Substitutions in a nanobody against a Klosneuvirinae ASCH domain-containing protein

Target, an ASCH domain-containing protein from Klosneuvirinae: MDKIVLSKEIQQPYLDWIKSGEKVYEGRLKTKIEEWGLKIGRRIKFYDKENPDSWVLIDVTSLPTFADFGTAYDVLGSELIPHKTKNEVIKLYNDLFHNSDEKINDTEPSQMIKDKGVIAFGMRVITMRPLLQ

Starting nanobody, numbered sequentially along the chain: QVQLVESGGGLVQAGGSLRLSCAASGFSIRNSIAHWYRQAPGKEREWVAAISPSGGATHYADSVKGRFTISRDNAKNTVYLQMNSLKPEDTAVYYCNVDDSARKPFRIWYWGQGTQVTVSA

Modelled complex:
């Protein structure tokens, strides 16, 4: 059966961390994952908008649900976001996902994240470009 | 050879309890996040629970929170799911899912064969 491939932009250094195997889970708002229709076995091409010749092809291996990115980090740790502390991860996602005029704090999830929840899907790397040495 | 083998399923009356086990061989689970899933006939596979490599952090689907407990014994290379207050809606094949985190960058995600849980009214 031919796989449907979703193509999605991802920022560096996260793309390189997927390629190296350090980052194994990609976290998004639950509503976004549902909008994409992701299921186990779906295939995604992640690419760097600034250098589209850099990409990785992954299959979705798991779709655990979390209340927020801090709770996801408690379970998934560096496999969600390498080289960051829990509070750095909370701040990172609050900066991306918050209601208009919401006061952001660095140690608690934004109200948008609390309301929507999180899926942090697991990724199995199929192939990549450029290939790892 | 890498294997995951689930066990502990069976027929149980509503309100009863079962303890599922997932024994890994061929690799150590101590560095792996472990998951339980379930699949009822005609339904999509549903995530149930996850546990951090040390066992220090757990998380559950809303439908099982407060009734199910995921745990692990890294010395026995085994993951468990304690299921209490079982309901007919919990009837499903239960699967564990663990990766071999020592294989980088091309990790292999393993699934067991599943164990049947049937909850009668």
């Amino acid at each position: 059966m031919d796989k449907i491939v979703l193509s999605k932009e991802i920022q560096q250094p996260y793309l390189d961390w997927i390629k190296s195997g350090e980052k194994v889970y990609e976290g998004r708002l639950k509503t976004k994952i549902e909008e994409w229709g992701l299921k186990i076995g779906r295939r995604i091409k992640f690419y760097d908008k600034e250098n589209p010749d850099s990409w990785v092809l992954i299959d979705v291996t798991s779709l655990p649900t979390f209340a927020d990115f801090g709770t996801a980090y408690d379970v998934l740790g560096s496999e969600l976001i390498p080289h960051k502390t829990k509070n750095e991860v909370i701040k990172l996602y609050n900066d991306l996902f918050h209601n208009s005029d919401e006061k952001i704090n660095d140690t608690e999830p934004s109200q948008m994240i609390k309301d929507k929840g999180v899926i942090a899907f697991g990724m199995r790397v199929i192939t990549m470009r450029p290939l790892l040495q | 050879q890498v294997q995951l083998v689930e066990s502990g399923g069976g027929l149980v009356q509503a309100g009863g309890s079962l303890r599922l086990s997932c024994a890994a061989s061929g690799f150590s689970i101590r560095n792996s996040i472990a998951h339980w899933y379930r699949q009822a006939p005609g339904k999509e596979r549903e995530w149930v629970a996850a546990i951090s490599p040390s066992g220090g952090a757990t998380h559950y689907a809303d439908s099982v929170k407060g009734r199910f407990t995921i745990s692990r014994d890294n010395a026995k290379n085994t993951v468990y799911l304690q299921m209490n207050s079982l309901k007919p809606e919990d009837t499903a094949v239960y699967y564990c899912n663990v990766d071999d985190s020592a294989r980088k960058p091309f990790r292999i995600w393993y699934w067991g064969q599943g164990t049947q849980v049937t909850v009668s009214a």

All structures and binding effects here are evaluated in silico with a model rather than measured.

1. The first variant combines S101R and F106Y in the binder's CDR3. Ser101 only grazes target Glu79, while Phe106 rests on target Val125 and Met128. Owing to these substitutions, the complex is predicted to weaken. No reliable pose emerges to show which is responsible, and the starting design remains the parent.

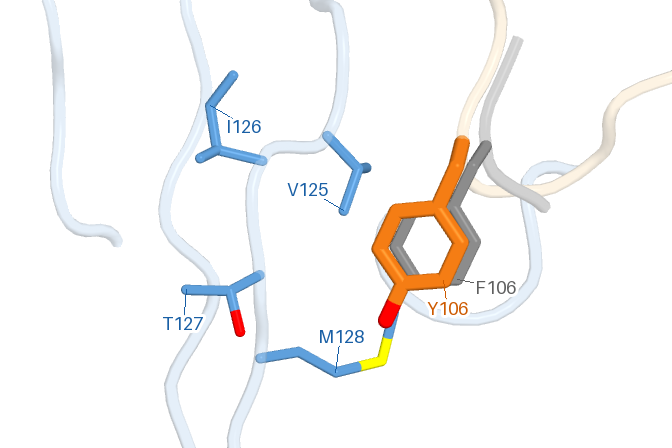
F106Y beside target Val125 and Met128, with the old side chain gray, the new one orange and target residues blue. Dashes in these pictures mark polar contacts in a single prediction; the text follows the consensus of the predictions, so the two can differ.

2. P105I and W109H replace a proline lying against target Lys19, Ser20 and Leu132, and a tryptophan covering target Val24, Tyr25, Thr61 and Arg124. Predicted affinity decreases relative to the parent. The variant cannot be placed with confidence, though losing proline's rigid ring may loosen CDR3.

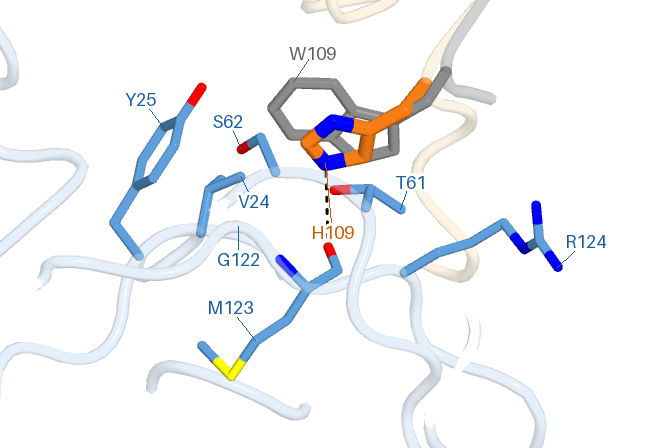
W109H with target Val24, Tyr25, Thr61 and Arg124.

3. H59Y is paired with P105Y, at the same proline. His59, in CDR2, hydrogen-bonds to the backbone of target Thr65 and touches Phe66 and Thr71. Modelled binding with the two tyrosines worsens. The pose is uncertain, so contacts offer no explanation.

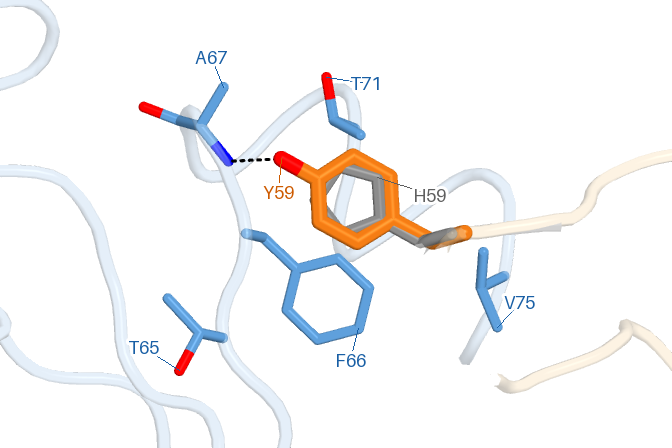
H59Y with target Thr65, Phe66, Ala67 and Thr71.

4. H59Y now comes with W109L, changing the histidine beside target Thr65 and the tryptophan over target Val24 and Tyr25. Owing to this pair, the modelled complex strengthens, and the variant becomes the parent. Tyr59 lies against target Thr65, Phe66 and Thr71 and hydrogen-bonds to the Ala67 backbone, while Leu109 touches only Thr61. Tyrosine's longer reach may help, though either substitution could supply the gain. The contrast suggests that P105Y hurt variant 3.

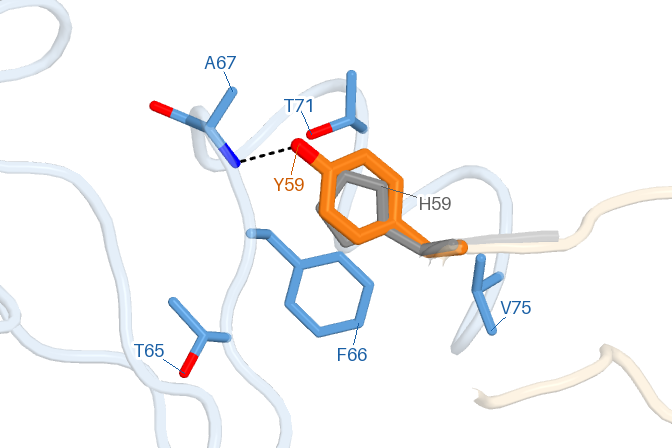
H59Y amid target Thr65, Phe66, Ala67, Thr71 and Val75.

5. H35A and I51S shorten two side chains. His35, in CDR1, hydrogen-bonds to target Tyr25 and sits against Ser62 and Pro64; Ile51, in CDR2, just brushes target Val75. Predicted affinity falls far below the parent's. There is no dependable pose, but alanine may leave a gap at Tyr25, and serine may weaken the nanobody's own packing.

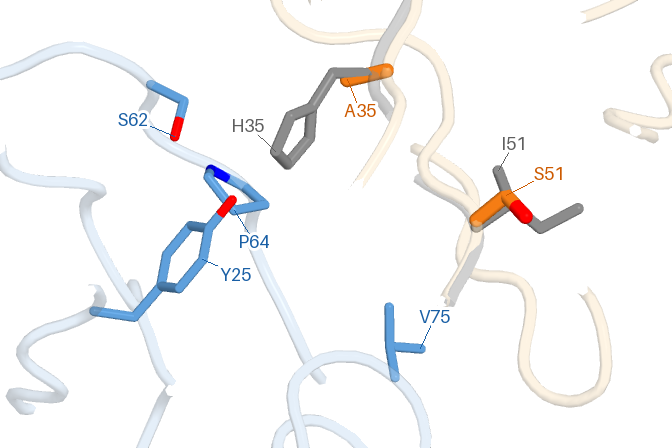
H35A and I51S laid onto the parent's pose, with target Tyr25, Ser62, Pro64 and Val75.

6. A50P alters a CDR2 alanine at the edge of target Val75, and R107I replaces a CDR3 arginine that hydrogen-bonds to the backbone of target Met123. Predicted binding roughly holds, and the parent is kept. Pro50 meets target Phe66 and Val75, and Ile107 meets Val24, so nonpolar contact may offset the lost hydrogen bond.

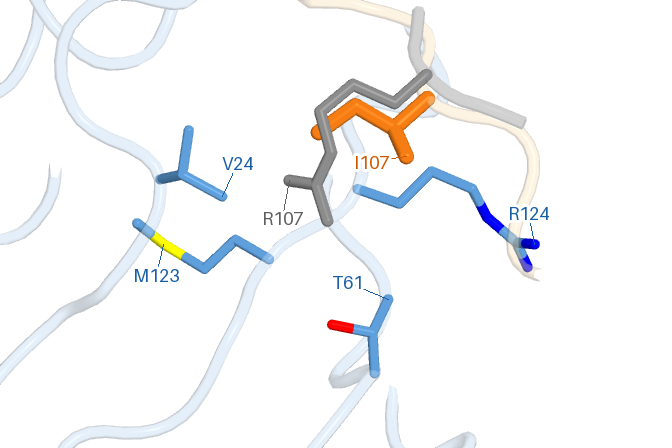
R107I with target Val24, Thr61, Met123 and Arg124.

7. Y59M and L109N replace the tyrosine bonded to target Ala67 and the leucine on target Thr61. Owing to these changes, the complex is expected to weaken greatly. No trustworthy pose results. Methionine lacks tyrosine's ring and hydroxyl, and asparagine makes a nonpolar contact polar; either could be costly.

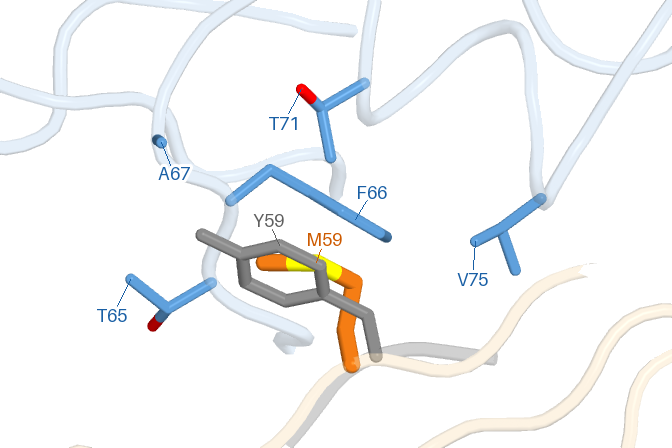
Y59M with target Thr65, Phe66, Ala67 and Thr71.

8. S28T changes a CDR1 serine with no lasting target contact. It comes with P105I, where the proline touches target Lys19, Ser20 and Val125 and shares a backbone-to-backbone hydrogen bond with Val125. Computed affinity drops sharply relative to the parent. The pose is unresolved, but the proline's place in the interface makes its loss the likelier cause.

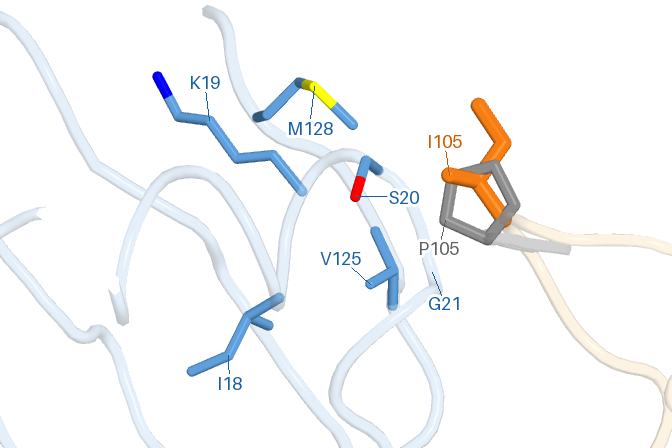
P105I with target Lys19, Ser20 and Val125.

9. T58V and Y59R alter CDR2 neighbors. Thr58 scarcely reaches target Val75, whereas Tyr59 lies along target Thr65, Phe66 and Thr71. Predicted binding with this pair worsens greatly. No clear pose is found; a flexible, charged arginine may be a poor replacement for a ring beside Phe66.

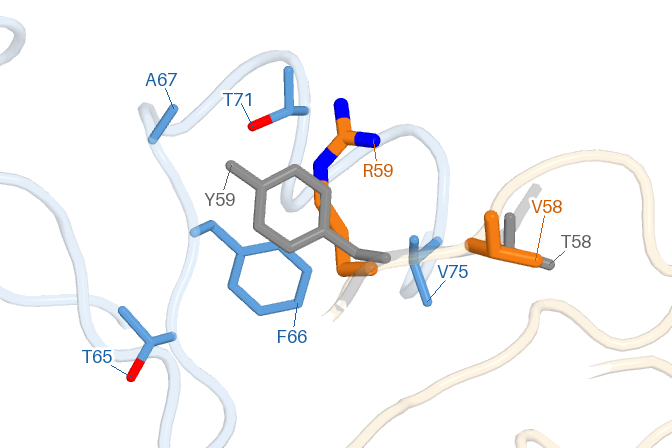
Y59R and T58V with target Thr65, Phe66, Ala67, Thr71 and Val75.

10. Y59F takes the hydroxyl off the tyrosine bonded to target Ala67, and N97H enlarges a CDR3 residue that grazes target Thr61. With these substitutions, the modelled complex weakens markedly and has no settled pose. The hydroxyl may matter, but crowding by His97 could also explain the loss.

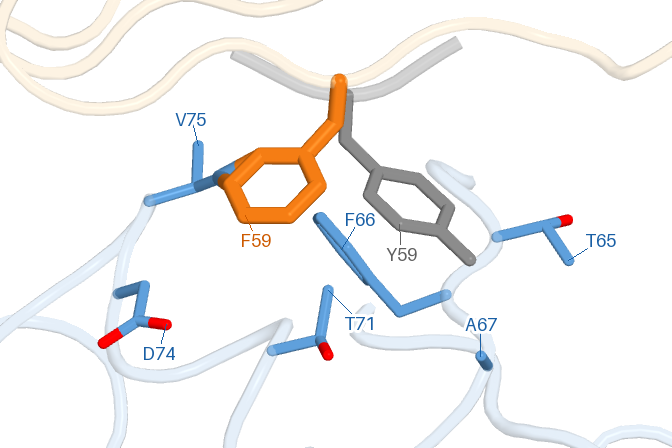
Y59F with target Thr65, Phe66, Ala67 and Thr71.

11. H35M replaces the histidine bonded to target Tyr25, and F106Y adds a hydroxyl to the ring on target Val125, Ile126 and Met128. Predicted affinity rises far above the parent's, and both substitutions are carried forward. Met35 fits against target Tyr25, Ser62 and Pro64 without the hydrogen bond, while Tyr106 retains Val125 and Ile126. Flexible, nonpolar filling may suit position 35 better than a polar ring. F106Y also appeared in the unfavorable variant 1, which hints that methionine drives the gain, but neither substitution is tested alone.

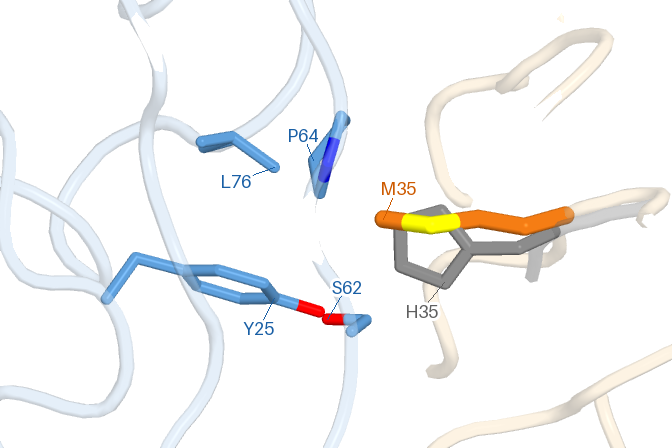
H35M with target Tyr25, Ser62, Pro64 and Leu76.

12. A57R changes a CDR2 alanine against target Asp74 and Val75. P105I replaces the proline, which now contacts target Lys19, Ser20, Val125 and Met128. Computed binding worsens severely, and the variant cannot be placed reliably. Arginine could in principle pair with Asp74, but its bulk or the missing proline may outweigh any benefit.

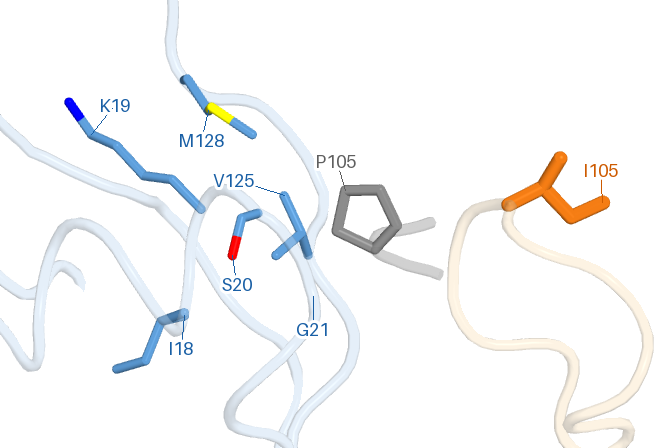
P105I laid onto the parent's pose, with target Lys19, Ser20, Val125 and Met128.

13. Y59H restores histidine in place of the tyrosine bonded to target Ala67, and P105I replaces the proline on target Val125. Owing to the pair, the complex is predicted to weaken greatly. His59 bonds to the Thr65 backbone again, and Ile105 touches target Ser20 and Gly21 without the Val125 hydrogen bond. Binder Tyr106 leaves Val125 and Ile126, and binder Glu44 loses its packing against target Lys39, although binder Arg107 gains a salt bridge to target Glu79. CDR3 appears to shift, consistent with proline shaping the loop.

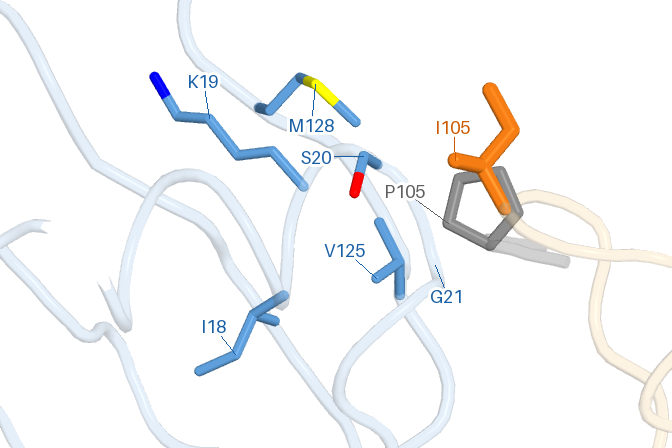
P105I amid target Lys19, Ser20, Gly21 and Val125.

14. S52G removes a CDR2 side chain resting on target Val75, while D99N neutralizes a CDR3 aspartate close to the similarly charged target Glu79. Predicted affinity decreases steeply relative to the parent. Gly52 hardly reaches Val75, and Asn99 only skims target Val24, Tyr25 and Glu79. Lost packing and a looser CDR2 may outweigh any relief of repulsion.

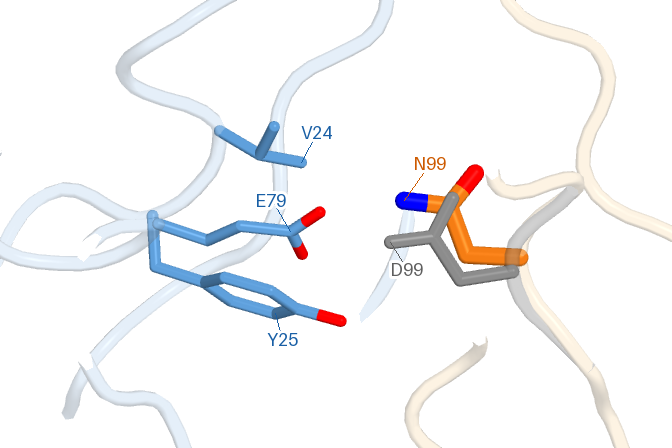
D99N with target Val24, Tyr25 and Glu79.

15. D99L and S101R replace that same aspartate near target Glu79 and the serine that grazes this glutamate. Predicted binding improves, and the variant becomes the parent. Leu99 nestles against target Val24, Tyr25 and Glu79, and Arg101 forms a salt bridge with Glu79. Binder Tyr106 gains a hydrogen bond to the target's Lys19 backbone, while Pro105 leaves target Lys19 and Ser20, and Tyr59 leaves target Thr71. Trading repulsion for attraction and nonpolar contact probably explains the gain, though the two contributions cannot be separated.

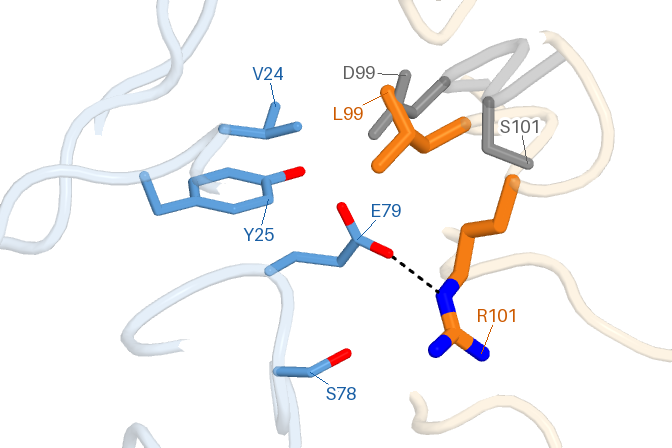
D99L and S101R with target Val24, Tyr25, Ser78 and Glu79.

The best design is variant 15, which carries H35M, H59Y, D99L, S101R, F106Y and W109L. Its interface is confidently modelled, and it is predicted to bind far better than the starting nanobody.

Final sequence: QVQLVESGGGLVQAGGSLRLSCAASGFSIRNSIAMWYRQAPGKEREWVAAISPSGGATYYADSVKGRFTISRDNAKNTVYLQMNSLKPEDTAVYYCNVLDRARKPYRILYWGQGTQVTVSA

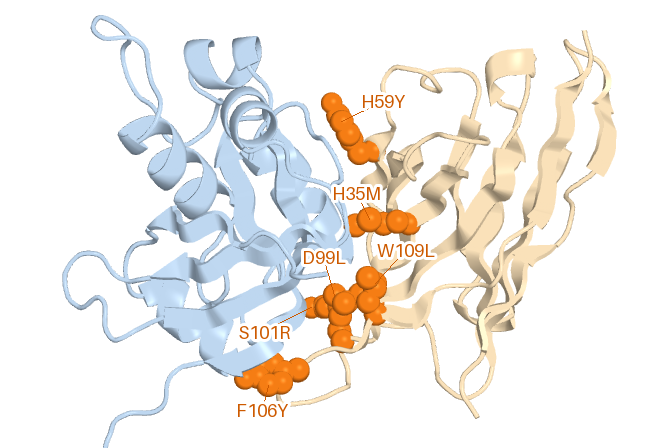
The final complex, with the target pale blue, the binder pale orange and side chains that differ from the start as orange spheres.

For this target, the predictions favor nonpolar side chains around target Tyr25, supplied by binder Met35 and Leu99, and a positive charge near target Glu79, supplied by Arg101 and Arg107. They favor tyrosines at binder positions 59 and 106, which combine packing with hydrogen bonds to the target backbone at Ala67 and Lys19. Leucine suffices at 109. Because substitutions come in pairs, each preference is an inference.

Untested binder residues also carry the modelled interface: Ile33 on target Leu76, Tyr37 and Trp111 on Ile40, Trp47 on Pro64 and Thr65, and Glu44 paired with Lys39.

The predictions argue against replacing binder Pro105, since every variant that does so fares worse, perhaps through loop shape more than direct contact. With less evidence, they also discourage an acid facing target Glu79, alanine at binder position 35, glycine at 52, and exchanging Tyr59 for histidine, methionine, arginine or phenylalanine.